# Nanobody mutations against a Bacillota nucleotidyltransferase domain

This site asks a binder to deal with several kinds of chemistry at once. Aromatic and aliphatic side chains lie among aspartates and an arginine, and much of the surface is loop, where backbone groups can offer hydrogen bonds. A partner has to cover the nonpolar parts without stranding the polar ones.

The target is a polymerase beta nucleotidyltransferase domain-containing protein from Bacillota, possibly just one domain of it, and the binder is a 115-residue nanobody. All structures and binding effects here are computed, not measured.

Target sequence: MLQWKIFSEPFMNANRIFPLQQKRVKQMVDYLSQDPNVQSITIFGSSITPQCHNESDLDMYVEIKEDKRFIHTYFDFLYDLWTNYTVDDQMLKEIQTKGVKVYERDAAG

Starting nanobody: QVQLVESGGALVQPGGSLRLSCAASGFTVSDYAVRWYRQAPGKEREWVAGMNPGPGYTSYEDSVKGRFTISRDDARNTVYLQMNSLKPEDTAVYYCNVKIFSEYWGQGTQVTVSS

Here is the predicted structure of the unmutated complex.
Amino acid sequence: MLQWKIFSEPFMNANRIFPLQQKRVKQMVDYLSQDPNVQSITIFGSSITPQCHNESDLDMYVEIKEDKRFIHTYFDFLYDLWTNYTVDDQMLKEIQTKGVKVYERDAAG
Amino acid sequence: QVQLVESGGALVQPGGSLRLSCAASGFTVSDYAVRWYRQAPGKEREWVAGMNPGPGYTSYEDSVKGRFTISRDDARNTVYLQMNSLKPEDTAVYYCNVKIFSEYWGQGTQVTVSS
Repeated sequence: MLQWKIFSEPFMNANRIFPLQQKRVKQMVDYLSQDPNVQSITIFGSSITPQCHNESDLDMYVEIKEDKRFIHTYFDFLYDLWTNYTVDDQMLKEIQTKGVKVYERDAAG
Repeated sequence: QVQLVESGGALVQPGGSLRLSCAASGFTVSDYAVRWYRQAPGKEREWVAGMNPGPGYTSYEDSVKGRFTISRDDARNTVYLQMNSLKPEDTAVYYCNVKIFSEYWGQGTQVTVSS
């Protein structure tokens, strides 16, 4: 299992995220987790591999209760966001097999 | 049906300007990242510019920074690429791209920069 030193504020599985992306993931977790519709966040793609570089996209899978449009706020990096309502079967298989969960909502809240 | 249609490609002189349009249908452009790519003859398709959903952070490939600007008109569901100070090296077919549940591309628009 590939792991890195943590350079960001802590979040679930931060040591499995490529260092350049760790602060960006933390920002997304902090923002998205404030929405009770968001159940979990999983990172996949280059951000969990050694091929990640400064210009790599941040690929995220966000599990939501209801198929509601996100309120998007400003972030100073490009990202792609899929949900359990927009992901296809091949992508979901990759996410479930190789993805790194970085947030999961506790059922108690 | 998700569809992207590029337009605005033309022949322009070096130093000239051009605005490309990417008209989108089947989805709302402000909900997804939209990107411009280009492909010159005999070369691999390369990323040029991208714009995030919502308030819309923009990012550019180094060789076009300061010359190209991506923008979006939400009312017209259209993304633009304003290209200034054009160089012969900018000659390519330009494509817009969106990733929803799969990757969608337009058919491309030809930009030729030549004296």

Residues are numbered sequentially along each chain, with no antibody numbering scheme. Mutations are always in the binder. Each mutant is built on the running best, initially the starting nanobody, and compared with it.

## R35F and I100L

Binder R35, in CDR1, forms salt bridges with target D57 and D80, while I100, in CDR3, hydrogen-bonds through its backbone to target W82. On the matter of R35F with I100L, predicted binding suffers.

The mutant cannot be placed reliably on the target. Phenylalanine offers no charge to the two aspartates, which is a plausible cause, although the leucine may contribute. Both mutations are dropped.

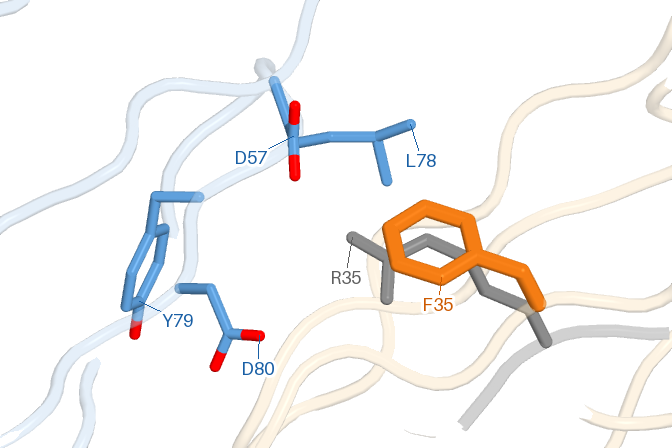
R35F near target D57, L78, Y79 and D80, with the old side chain gray, the new one orange and target residues blue. Here and below, any dashes link polar atoms that lie close in one sampled model; only those that persist from model to model count as bonds in the text.

## R35N and Y57I

R35N replaces the same arginine, and Y57I replaces a CDR2 tyrosine that lies along the target loop from Y74 to L78 and hydrogen-bonds to the backbone of D76. This pair leads to a large loss of predicted affinity.

No dependable binding geometry emerges. Asparagine is short and neutral, and isoleucine lacks both the broad ring and the hydroxyl of tyrosine. Either could be responsible, and neither is kept.

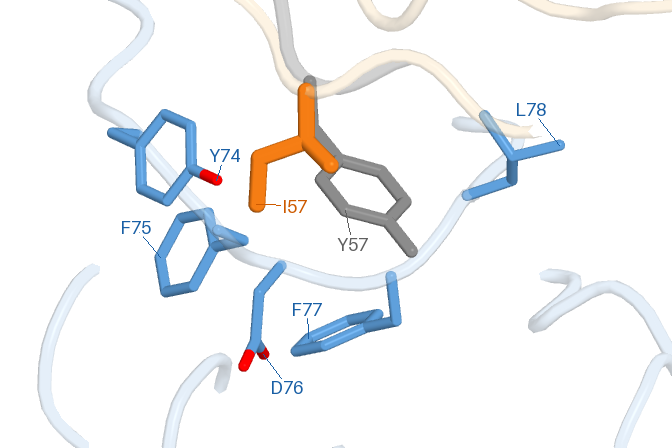
Y57I, laid onto the earlier design's pose, with target Y74, F75, D76, F77 and L78.

## N52V

Binder N52, in CDR2, hydrogen-bonds to the target backbone at F77 and Y79 and rests against L78 and Y79. In the N52V mutant, the binder's modelled hold on the target is much weaker.

Its position on the target is uncertain. Valine is close to asparagine in size, but its side chain cannot hydrogen-bond, so the target's backbone groups probably lose their partner. N52 stays.

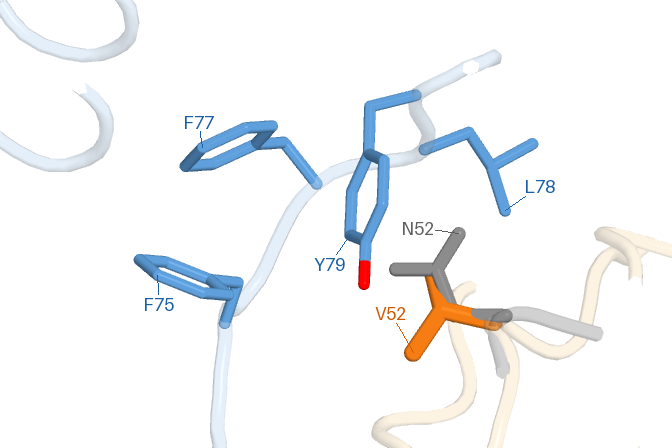
N52V beside target F75, F77, L78 and Y79.

## K99W

Binder K99, in CDR3, makes a salt bridge with target D80 and lies against W82. The K99W mutant is predicted to behave as a poorer binder.

The prediction settles on no trustworthy arrangement. An indole could in principle stack with target W82, but it gives up the charge that complements D80 and is much bulkier than a flexible lysine. The running best keeps K99.

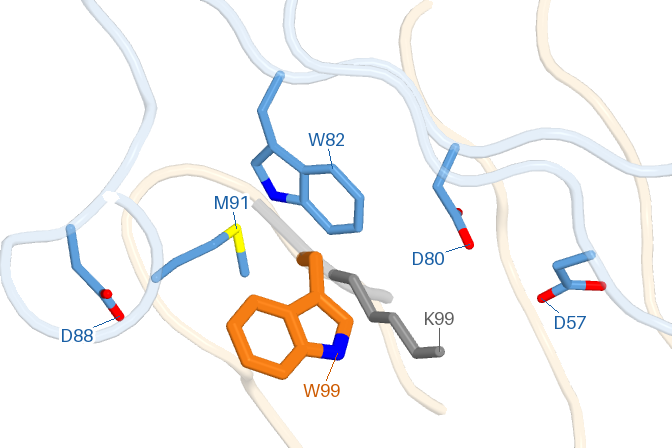
K99W among target D57, D80, W82, D88 and M91.

## N52D

This mutation puts a carboxylate in place of the amide that bonds to the backbone of target F77 and Y79. If N52D were made, binding would be expected to fall sharply.

The mutant's contacts cannot be read with confidence. Aspartate has nearly the shape of asparagine, but it cannot donate a side-chain hydrogen bond and brings negative charge toward an acidic surface. Taken with valine, this suggests that the position needs a neutral hydrogen-bond donor. The mutation is discarded.

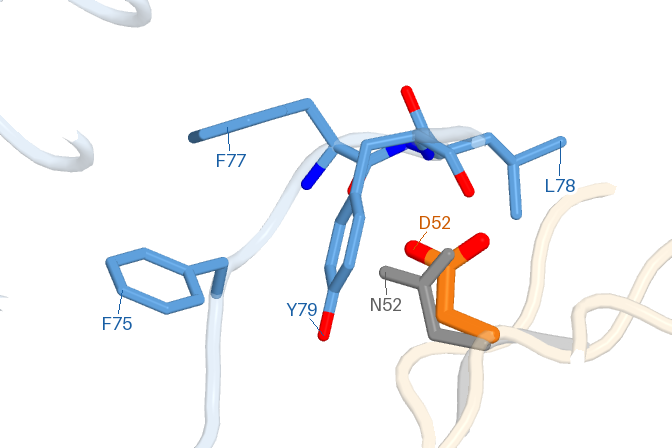
N52D, laid onto the earlier design's pose, with target F75, F77, L78 and Y79.

## D31K

Binder D31, in CDR1, forms a salt bridge with target R69. What D31K produces is much weaker predicted binding.

The modelled complex is too uncertain to describe. Reversing the charge would put lysine next to arginine, so repulsion is a likely explanation. D31 is retained.

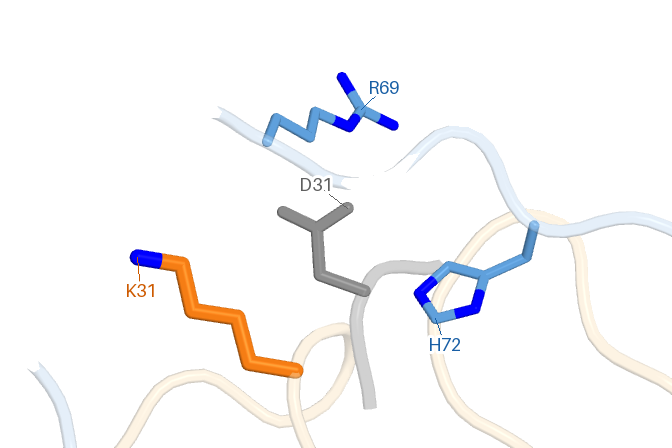
D31K next to target R69 and H72.

## F101V

Binder F101, in CDR3, only grazes target W82, T86, V87 and D88. With F101V, predicted binding suffers.

No reliable pose is obtained, and the ring's faint contacts do not explain the loss. A β-branched valine might alter the shape that CDR3 prefers, but that is conjecture. The running best is unchanged.

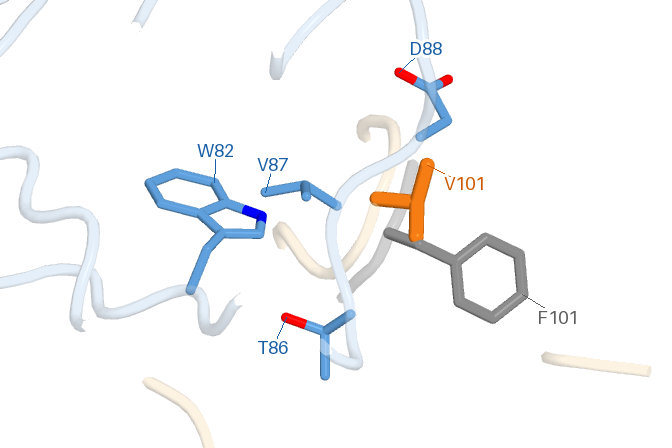
F101V with target W82, T86, V87 and D88.

## N52V and I100N

Here N52V removes the amide that bonds to target F77 and Y79, and I100N changes the residue whose backbone bonds to target W82. The result is a large loss of predicted affinity.

The binder again has no well-defined placement. N52V alone already causes a large loss, so the mutant says little about I100N except that it does not rescue the valine. Neither is carried forward.

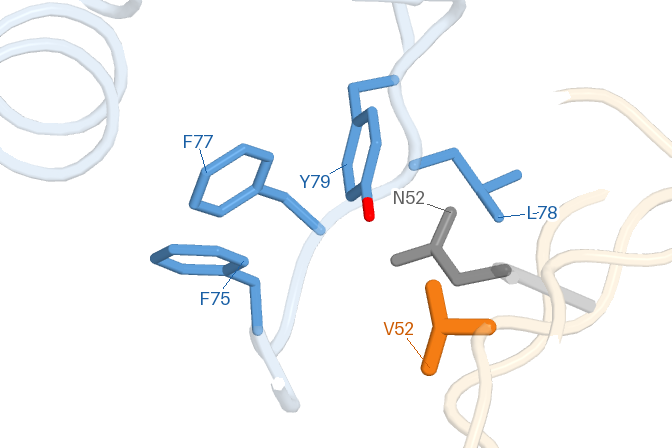
N52V with target F75, F77, L78 and Y79.

## F101Y

F101Y adds a hydroxyl to the ring that skims target W82, T86, V87 and D88. In this mutant, the binder's predicted hold on the target is stronger.

Y101 now sits against target T86. No new hydrogen bond accounts for the gain, but a more polar side chain may suit a spot bordered by threonine and aspartate better than phenylalanine or valine does. This mutant becomes the running best.

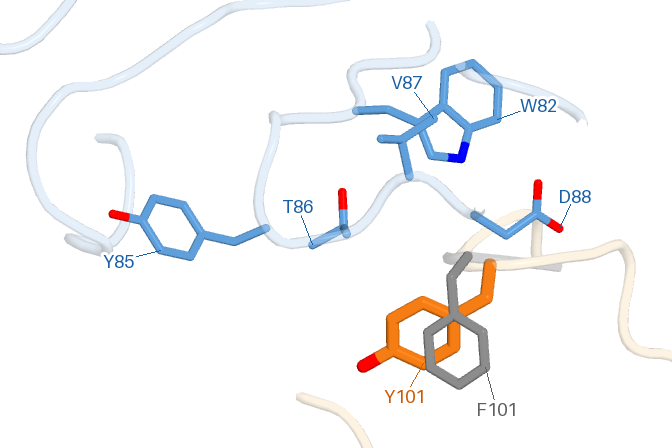
F101Y with target W82, Y85, T86, V87 and D88.

## G50R

Binder G50, in CDR2, has no side chain and only marginal contact with target L78. The G50R mutant is predicted to behave as a compromised binder.

R50 makes salt bridges with target D57 and D80, contacts L78 and hydrogen-bonds to the backbone of Y79. However, binder Y57 loses its hydrogen bond to target D76, and binder K99 loses a salt bridge that it makes with target D57 in the running best. The arginine probably crowds aspartates already served by R35 and K99, so its new contacts come at the expense of existing ones. G50 stays.

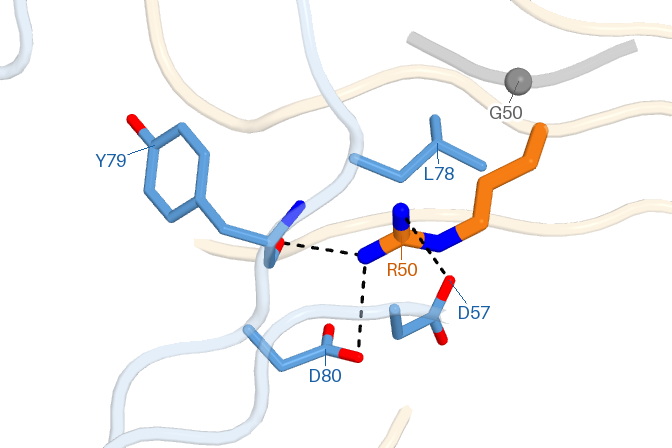
G50R with target D57, L78, Y79 and D80.

## S59P and I100Y

Binder S59, in CDR2, touches target L78, and the backbone of I100 bonds to target W82. If S59P and I100Y were made together, binding would be expected to improve.

P59 still meets L78, Y100 keeps the backbone hydrogen bond, and binder K99 gains close contact with target D80. Proline may offer the leucine a more nonpolar, rigid neighbor, or tyrosine may help seat CDR3. The contacts change little, and the credit cannot be divided. Both mutations join the running best.

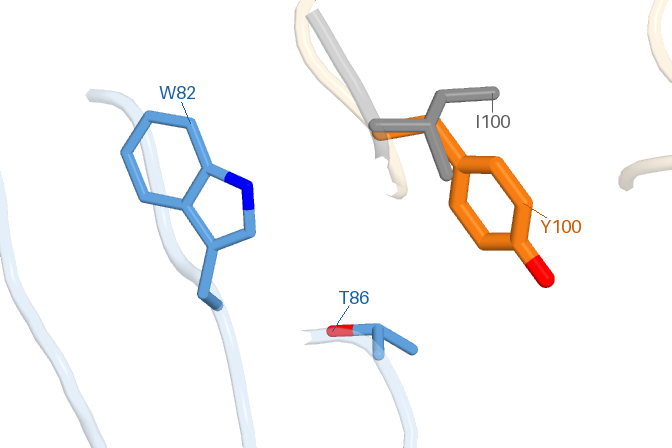
I100Y with target W82 and T86.

## Y101S

Binder Y101 leans on target T86, and Y101S trades its ring for a much smaller side chain. What this produces is tighter predicted binding.

S101 forms a backbone-to-backbone hydrogen bond with target D88, and binder K99 gains a salt bridge with target D59. Removing the ring may let CDR3 settle closer. Small size alone is unlikely to be the reason, since valine fares poorly in the earlier background; both favored replacements carry a hydroxyl. The running best now includes S101.

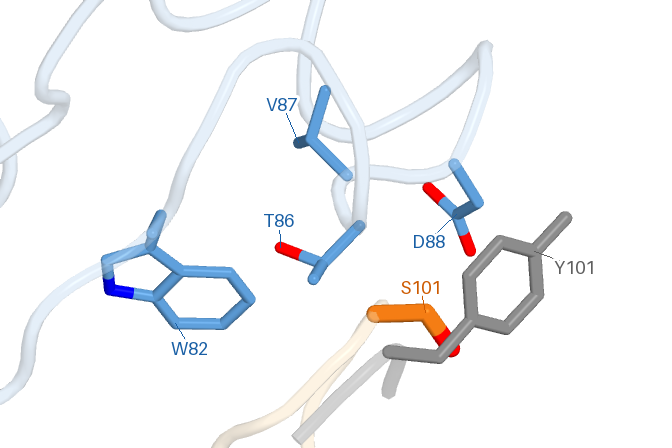
Y101S with target W82, T86, V87 and D88.

## R35Q and S101M

In the running best, R35 bridges target D57 and D80 and touches L78, while S101 makes its backbone bond to target D88. With R35Q and S101M together, predicted binding suffers badly.

Q35 keeps only a hydrogen bond to target D57, and M101 contacts T86 in place of the D88 bond. Binder P55 also loses touch with target H72, as does binder Y100 with T86. Lost charge pairing and a reshaped CDR3 could both matter, and neither mutation is kept.

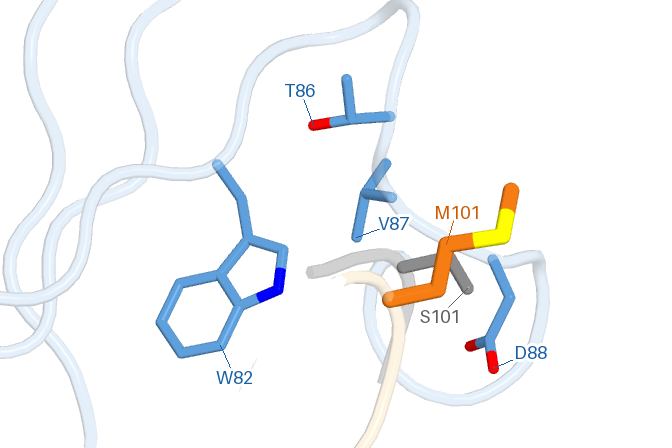
S101M with target W82, T86, V87 and D88.

## D31E

D31E lengthens by one methylene the acid that pairs with target R69. The mutant comes out about level with the running best in predicted affinity.

E31 lies against R69 without the salt bridge and hydrogen-bonds to target H72. The exchange appears roughly even, which suggests that the original bridge is replaceable. D31 remains.

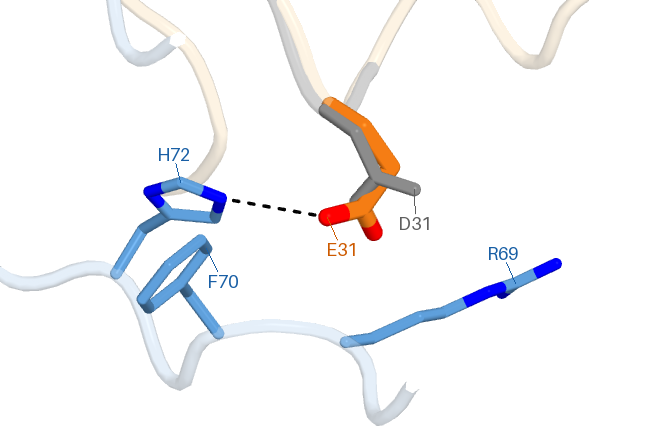
D31E with target R69, F70 and H72.

## S30Q and D31Q

Binder S30, in CDR1, just brushes target R69, the salt-bridge partner of D31. In the S30Q and D31Q mutant, the modelled hold on the target is essentially unchanged.

Q30 lightly touches target H72, while Q31 rests on R69 and hydrogen-bonds to the backbone of F70. Binder T28 gains packing and a hydrogen bond with R69, and binder P55 gains contact with target Y74. These may offset the lost bridge. Position 31 thus seems able to do without negative charge, though it rejects lysine. The pair is not adopted.

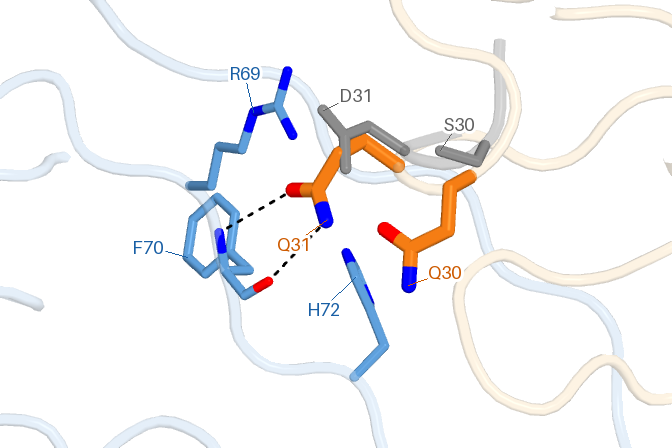
D31Q and S30Q with target R69, F70 and H72.

## T28D

Binder T28, in CDR1, has only glancing contact with target R69 in the running best. The T28D mutant is predicted to behave as a roughly equivalent binder.

D28 forms a salt bridge with R69, while binder P55 loses contact with target H72. Another acid may add little beside an arginine already paired with D31. T28 stays.

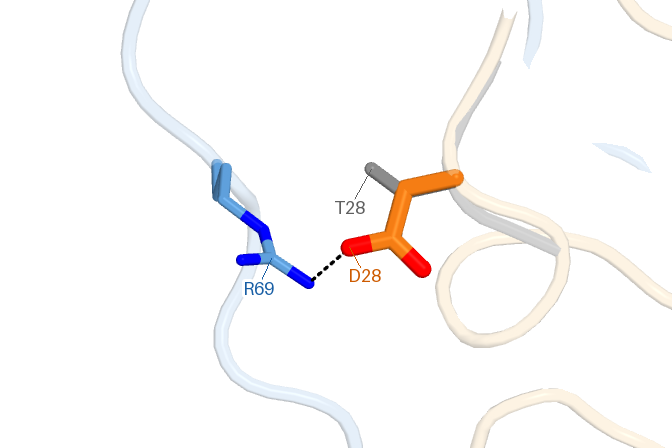
T28D with target R69.

## The final design

The best design overall carries S59P, I100Y and F101S, the last reached by way of tyrosine. Its predicted binding is far better than that of the starting nanobody, and its interface is modelled with confidence.

Final nanobody: QVQLVESGGALVQPGGSLRLSCAASGFTVSDYAVRWYRQAPGKEREWVAGMNPGPGYTPYEDSVKGRFTISRDDARNTVYLQMNSLKPEDTAVYYCNVKYSSEYWGQGTQVTVSS

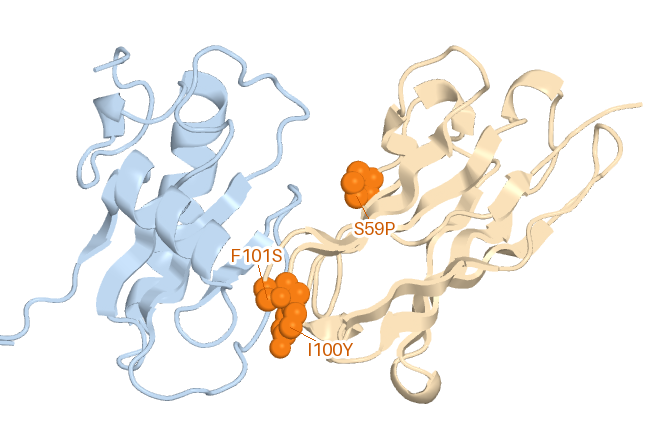
The whole final complex, with the target pale blue, the binder pale orange and side chains that differ from the start as orange spheres.

## What this target wants from a binder

The predictions favor positive charge at binder positions 35 and 99, facing the target's aspartates. R35 pairs with D57 and D80, and K99 with D57, D59 and D80. Every mutant that removes either charge fares worse, although R35 is never changed alone. Adding another cation at 50 is also unfavorable, and glycine is preferred there.

Along the target stretch from H72 to Y79, they favor the neutral amide of N52 for bonding to the backbone, with P53, P55, Y57 and P59 supplying packing surface. Valine and aspartate at 52 both carry large predicted penalties.

In CDR3, the favored arrangement has Y100 against target T86 and a small, polar S101 whose backbone reaches target D88. The evidence for Y100 is shared with P59, and valine at 101 is best avoided. Near target R69 the predictions are more permissive: aspartate or glutamate serves at binder position 31, as does glutamine alongside Q30. An extra acid at 28 brings no clear gain, and lysine at 31 is strongly disfavored.